A binder for this site faces a mixed chemical problem: it has to cover exposed hydrophobic side chains on several helices while accommodating the acidic and basic groups around them. The target was a putative PIN-family toxin component of a toxin-antitoxin system from a Planctomycetota bacterium. Every structure and outcome here was computed, and none was measured.

Target sequence: MHCRRAVSGIAEQDAALRGSPGFPHGRGRVQGHLVRVVLDSNVLRAAFATHGLCEAIVLACIDRHDLILWDAIAEEVRRHLAGKFKLPRDRVRRNVEFLRENATFVVPREVPASACRDSADCAILGTAVAGRADCIVTGDADLLVLGRYEHVRILSPRDFHERLRSRRR

Starting 76-residue minibinder: MSRREKIRRALLFFNDIQDIALKQFIEEHGIDVDVEDLSPEERREFMKRMYEYYEKNDPELARIKAEERDFIFDFQ

Structure prediction before any mutation:
Amino acid sequence: MHCRRAVSGIAEQDAALRGSPGFPHGRGRVQGHLVRVVLDSNVLRAAFATHGLCEAIVLACIDRHDLILWDAIAEEVRRHLAGKFKLPRDRVRRNVEFLRENATFVVPREVPASACRDSADCAILGTAVAGRADCIVTGDADLLVLGRYEHVRILSPRDFHERLRSRRR
Amino acid sequence: MSRREKIRRALLFFNDIQDIALKQFIEEHGIDVDVEDLSPEERREFMKRMYEYYEKNDPELARIKAEERDFIFDFQ
């Protein structure tokens, strides 16, 4: 039928990698992160505690997405690692620095008091707005019932993970 | 840093935290095992027990735990 493409064709390799009309699922995005995501502290705590869904989510975010955090969550992680898990001081410092190196840190925007029940929820919503997040991932029932804040979807860990798997298909 | 090295460091980061946390949990509960001798399945079981212990006063973690039922960690 048809022979293979020539083995010497750099421009042809570029064309094959771009989204041509014959390849509707080609590279529609040139670069950058696929999803901008805020993770609630309960997701991070669960990720530290087990080889499970939340660990997989954090790894996926570090690998291929834009993880958005704020200073108070880094302090909460520090206290959790030092207090509950009793990590040595140098290990706590290295782990907090790892998060800072692999996330975008923003200053949370102030949100209306009607949007949140406590300061932690306000900080999460404000972080998502300030970071232009696509979604928040949380185990907090009050946030999950809200479902959405402005353009930001609020998802359970399972819902987020399933959406990531669907996008990779 | 390359993507491969970034992921390798992230896996080491989680393993480091989880190993220390599991050792602390085992010590606090007087369980006479060496974490380094656990099979992967035994380690998963102790990690599950540790998670259940921490969720006791945290309904957000309880919700997440229910969602992790039957989840198989398979990050590549």

The binder laid its first helix across the target's Phe48, Leu59 and Phe98, then continued over the surface with two more helices and a C-terminal loop. All mutations were in the binder, and each candidate was made from and compared with the template, the best design at that point.

## Candidate 1

Glu68→Asp gave a predicted gain and entered the template. In the C-terminal loop, the glutamate had simply rested against target Leu53. Aspartate kept that contact, added the neighbouring Gly52 and hydrogen-bonded to the Leu53 backbone, suggesting that the shorter acid fitted this spot better.

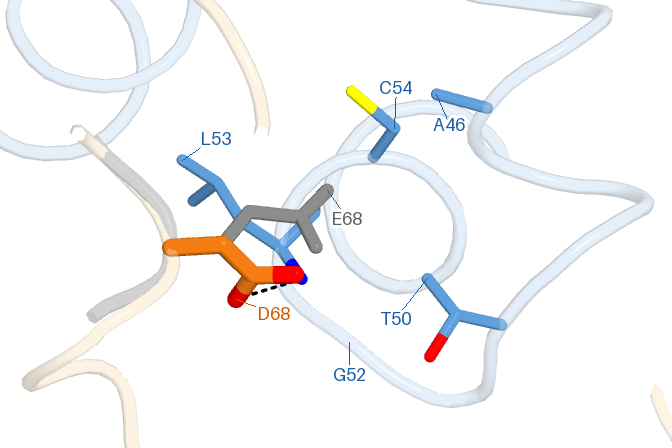
Glu68→Asp beside target Gly52 and Leu53, with the old side chain gray, the new one orange and target residues blue. The close-ups each come from a single predicted structure, whose polar contacts are dashed; the text follows the consensus of the predictions, so the two can differ.

## Candidate 2

With Ile7→Gln/Glu67→Leu, computed binding went down. Gln7, in the first helix, added a hydrogen bond to target Asp63. In the loop, however, Leu67 traded hydrogen bonds to target Ser156 and Arg158 for contact with Gly139, and the binder shifted. Those lost bonds were a plausible cost, though neither mutation was tested alone.

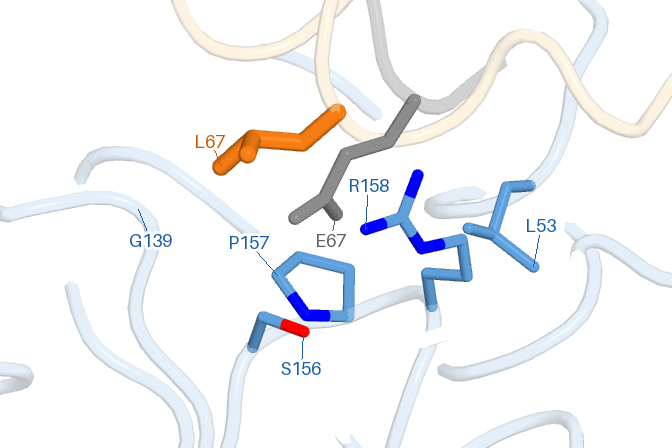
Glu67→Leu near target Gly139, Ser156 and Arg158.

## Candidate 3

Gln24→Arg/Gln76→Leu was predicted to improve binding, and both were carried forward. Arg24, in the first helix, kept glutamine's contact with target Lys86 and added a hydrogen bond to its backbone. At the C-terminus, where glutamine had found no stable partner, Leu76 settled against target His161, Leu164 and Arg165. Either could have supplied the gain.

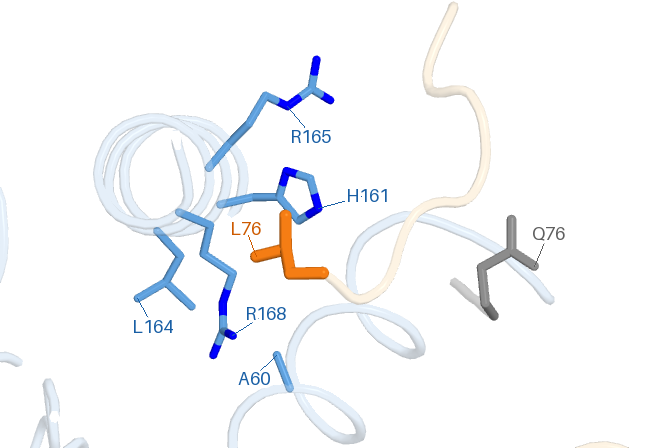
Gln76→Leu near target His161, Leu164 and Arg165, with the old binder superimposed on the new pose.

## Candidate 4

Predicted affinity was lower with Leu61→His. This third-helix leucine had sat against target Ala46, whereas histidine only grazed Ala49, His80 and Phe85. The binder's Asp58 also lost its salt bridge to target Arg45. A polar ring apparently made a poor substitute for the aliphatic side chain.

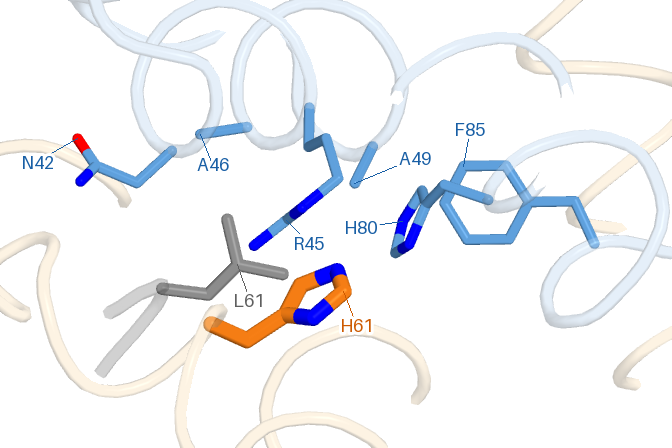
Leu61→His among target Ala46, Ala49, His80 and Phe85.

## Candidate 5

Phe14→Tyr/Asp16→Glu made the design far less likely to bind, by the model. No reliable placement emerged, leaving only the old first-helix contacts to interpret. Phe14 had been surrounded by target Ala47, Phe48, Glu55, Val58, Leu59 and Phe98, while Asp16 had paired with target Arg91. An extra hydroxyl may have been hard to fit into that largely hydrophobic pocket, but the longer acid could also have contributed.

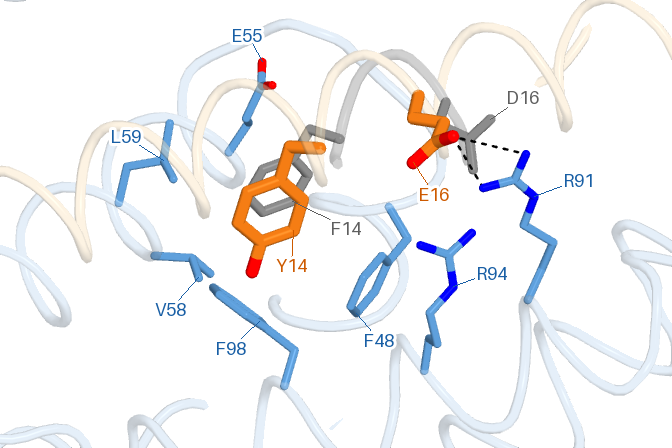
Phe14→Tyr/Asp16→Glu with target Phe48, Val58, Leu59, Arg91 and Phe98.

## Candidate 6

Computed binding went up with Ala21→Leu/Arg63→Lys, which became the template. In the first helix, Leu21 extended alanine's contact with target Phe85 to include Leu87. In the third, Lys63 gave up arginine's hydrogen bond to the target Gly139 backbone and formed a salt bridge with Asp140. Both fuller hydrophobic coverage and the new charge pair may have helped.

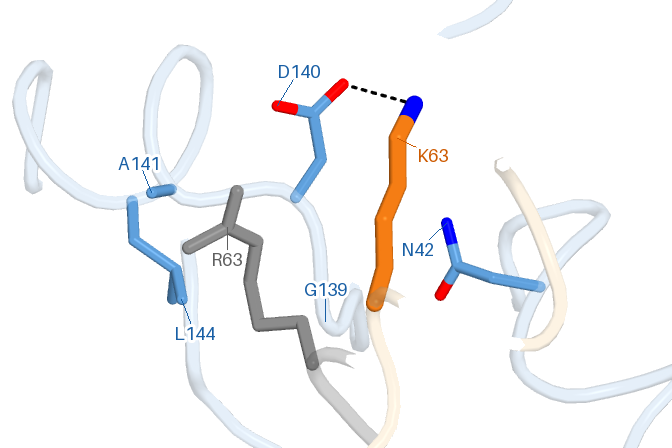
Arg63→Lys beside target Asn42, Gly139 and Asp140.

## Candidate 7

Leu21→Tyr/Phe71→Asn brought a large predicted loss. Tyr21 kept target Phe85 but exchanged Leu87 for Phe48 and Ala49, and the binder moved. The loop's Phe71 had covered target Gly52, Leu53, Arg158 and His161, while the small, polar asparagine merely brushed His51 and Gly52. Losing the ring probably mattered, though the tyrosine's share was unknown.

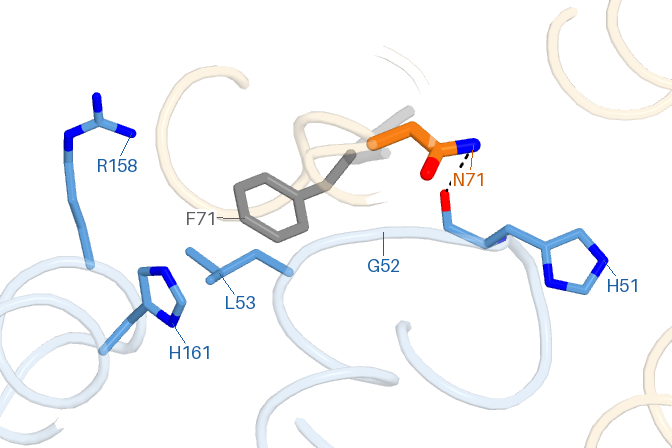
Phe71→Asn near target Gly52, Leu53, Arg158 and His161.

## Candidate 8

Arg69→His was predicted to impair binding. This loop residue had hydrogen-bonded to target Thr50 through its own backbone. Histidine instead lay against Ala46, Thr50 and Cys54, and the binder's adjacent Asp68 lost its main-chain bond to target Leu53. The added packing apparently did not make up for the lost hydrogen bonds.

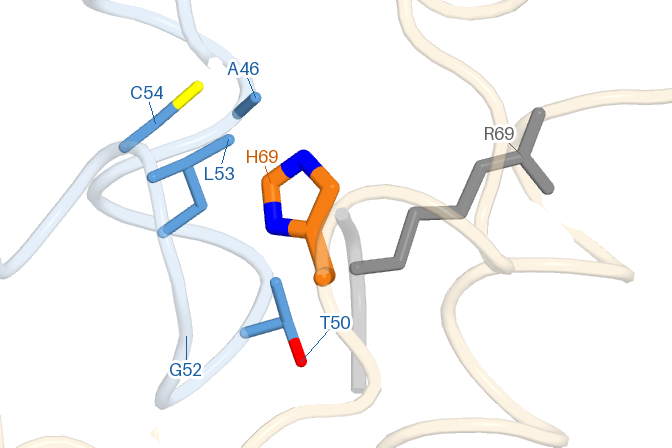
Arg69→His beside target Ala46, Thr50 and Cys54.

## Candidate 9

For Phe13→Met/Lys63→Arg, predicted affinity was much lower. Met13, in the first helix, retained target Phe48, Asn95 and Phe98 but lost Arg94. Arg63 returned to the target Gly139 backbone, sacrificing the Asp140 salt bridge, and the binder repositioned. Since earlier templates had carried Arg63, replacing the rigid aromatic ring may have been the more damaging change, although this was not isolated.

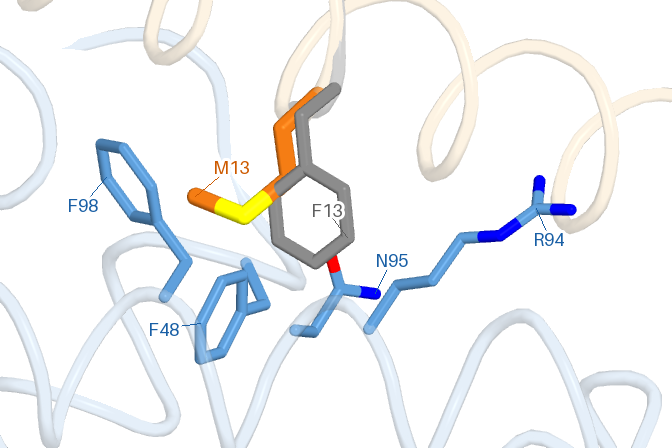
Phe13→Met among target Phe48, Arg94, Asn95 and Phe98.

## Candidate 10

Ile7→Ala made the design more likely to bind, by the model, and was kept. Both side chains touched target Asp63, so the clearer difference lay a helical turn away. The binder's Arg3 gave up its salt bridge to Asp63 and hydrogen-bonded to the backbone of target Cys61, Ile62 and His65. Removing bulk may have let this end of the helix settle better.

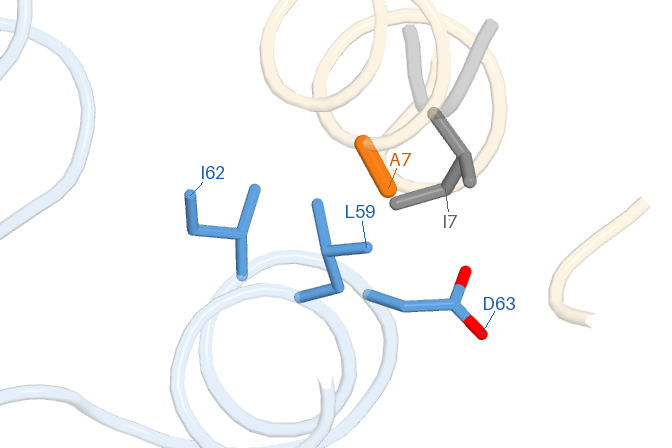
Ile7→Ala beside target Leu59, Ile62 and Asp63.

## Candidate 11

Arg69→Thr lowered computed binding. The backbone hydrogen bond to target Thr50 disappeared, leaving threonine only glancing contact with Thr50 and Gly52. As with histidine, a side-chain change seemed to disturb how the loop presented its main chain.

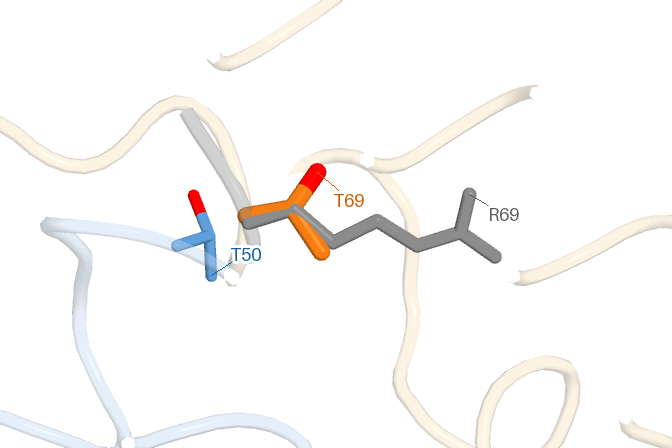
Arg69→Thr next to target Thr50.

## Candidate 12

The outcome of Lys6→Phe/Leu21→Ile was a predicted loss. Phe6 exchanged lysine's hydrogen bond to the target Glu101 backbone for contact with Ile62, and the binder's nearby Arg3 lost its bonds to target Cys61 and Ile62. Ile21 kept target Phe85 and Leu87 and added Phe48. The contacts therefore pointed toward the start of the helix, without clearing the isoleucine.

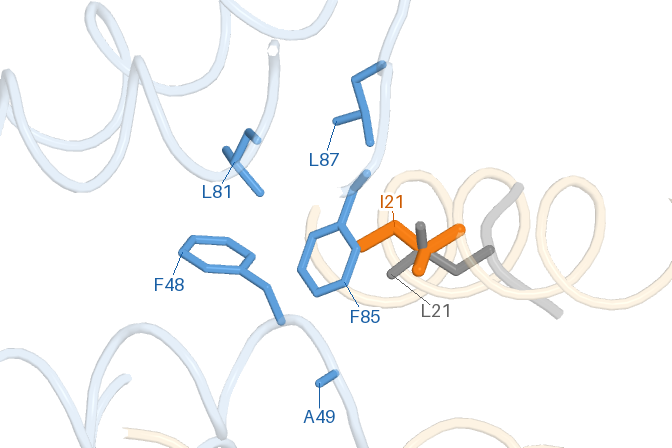
Leu21→Ile among target Phe48, Phe85 and Leu87.

## Candidate 13

Computed binding fell sharply with Arg3→Lys/Phe71→Leu. Lys3 retained backbone bonds to target Ile62 and His65 but lost the one to Cys61 and the salt bridge to Asp66. Leu71 touched only target Leu53, abandoning Gly52, Arg158 and His161. Each replacement kept its general character yet lacked the broad, flat group of the original, and either could have been costly.

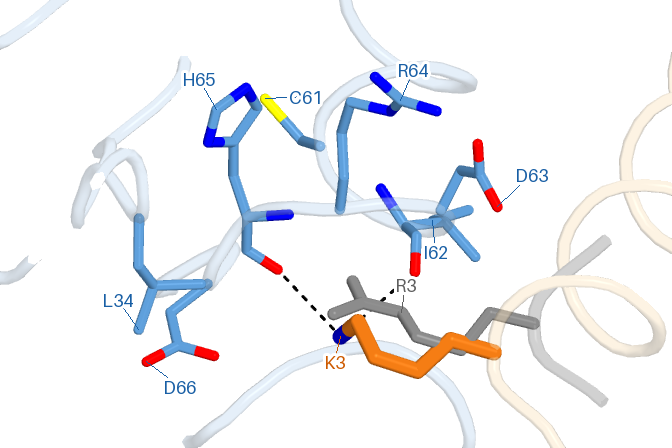
Arg3→Lys beside target Cys61, Ile62, His65 and Asp66.

## Candidate 14

Arg69→Val left predicted affinity far lower. Valine touched target Thr50 but, like histidine and threonine, lacked the backbone hydrogen bond. That shared loss suggested arginine supported a useful loop conformation. The contacts did not explain why valine cost so much more.

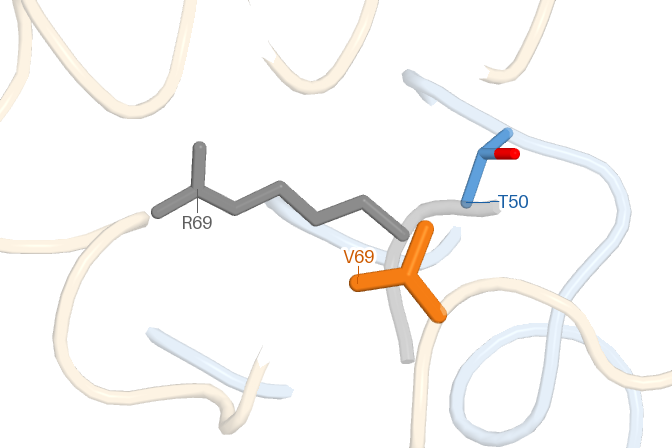
Arg69→Val next to target Thr50.

## Candidate 15

Leu61→Lys/Phe73→Asp was predicted to impair binding severely. Lys61 left leucine's place against target Arg45, Ala46 and Phe85 for a salt bridge with Asp121. The loop's Phe73 had spanned target His51, Gly52, Glu55, Ala56 and Leu59, whereas aspartate held no lasting contact, and the binding geometry changed. One new charge pair apparently could not replace the two hydrophobic anchors.

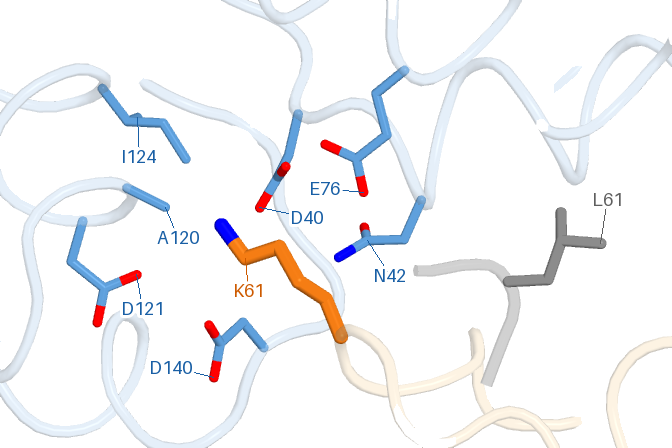
Leu61→Lys near target Asp40, Glu76 and Asp121, with the old binder superimposed on the new pose.

## Candidate 16

A large predicted loss followed Asp68→Pro/Phe73→Asp. Proline, which has no backbone NH to donate, lost the main-chain bond to target Leu53 as well as the salt bridge to Arg158, and only skimmed Thr50 and His51. Asp73 again found no stable partner. Both changes probably loosened the loop.

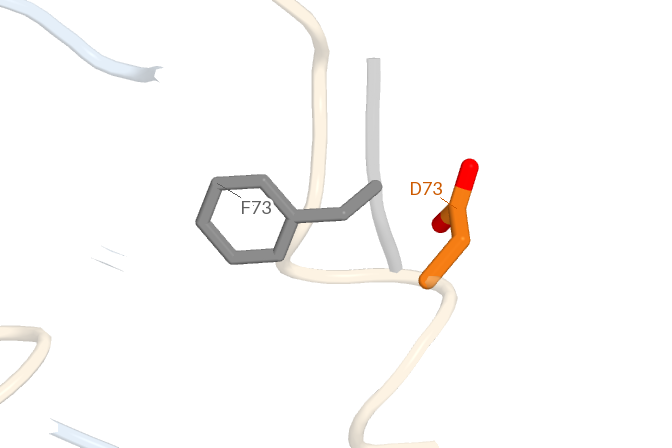
Phe73→Asp, with the old binder superimposed on the new pose and no target residue near enough to draw.

## Candidate 17

With Leu61→Arg, the design was much less likely to bind, by the model. Arginine formed a salt bridge with target Glu76, but it gave up Ala46 and Phe85 and brought its positive charge close to Arg45. Together with the histidine result, this suggested that the position needed nonpolar packing more than a polar partner.

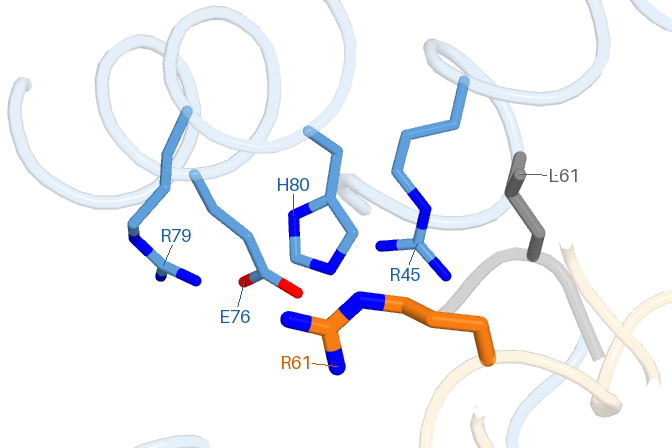
Leu61→Arg near target Arg45 and Glu76, with the old binder superimposed on the new pose.

## Candidate 18

Ala10→Arg/Leu61→Tyr sent computed binding steeply down, and the binder could not be placed reliably. Ala10 had faced target Phe98 from the first helix, where a long, charged side chain may not have fitted. Tyrosine might likewise have crowded leucine's place by target Ala46 and Phe85. With no dependable structure, the two explanations could not be separated.

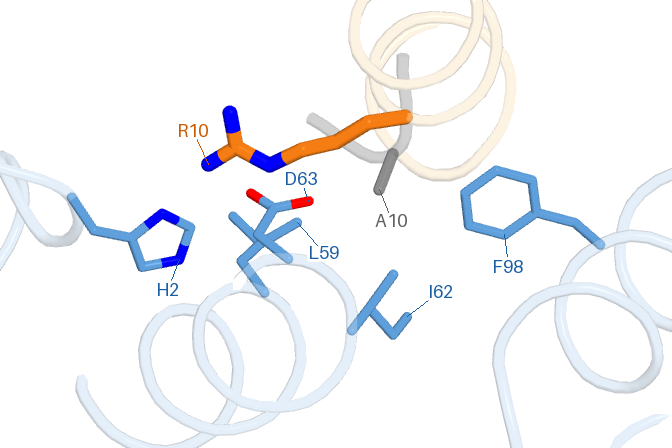
Ala10→Arg near target Leu59, Ile62 and Phe98.

## What the target wants

The best design was candidate 10, carrying Ile7→Ala/Ala21→Leu/Gln24→Arg/Arg63→Lys/Glu68→Asp/Gln76→Leu. Its interface was modelled with confidence and its predicted affinity was far higher than at the start, although Leu76 no longer showed a steady contact.

Final sequence: MSRREKARRALLFFNDIQDILLKRFIEEHGIDVDVEDLSPEERREFMKRMYEYYEKNDPELAKIKAEDRDFIFDFL

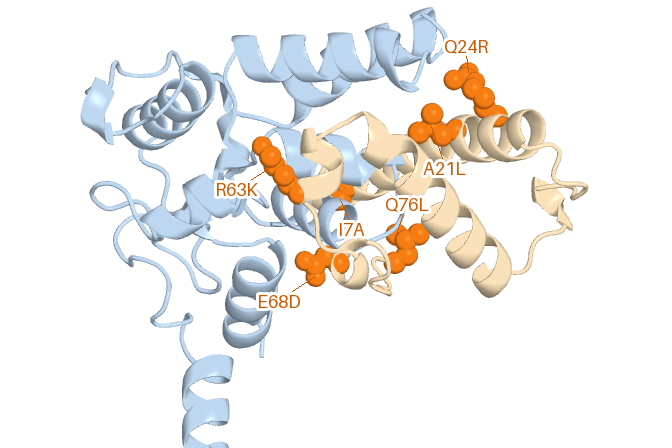
The final complex, with the target pale blue, the binder pale orange and side chains that differ from the start as orange spheres.

The predictions favored a hydrophobic core on the binder's first helix: Phe13 and Phe14 against target Phe48 and Phe98, and Leu21 against target Phe85 and Leu87, with small residues at binder positions 7 and 10. Further along, they favored the aliphatic Leu61 over target Ala46, and aromatic rings at binder positions 71 and 73 around target Gly52, Leu53 and Ala56. Among these, only positions 7 and 61 were changed in isolation.

The favored polar contacts often involved the target's backbone: binder Arg3 near target Ile62, Arg24 at Lys86, Asp68 at Leu53, and the main chain of Arg69 at Thr50. Binder Lys63 added a salt bridge to target Asp140. The predictions argued against replacing Arg69, enlarging the side chains at 10 and 14, shrinking the loop's aromatic rings, or trading a hydrophobic anchor for a charge, even one that found a salt bridge.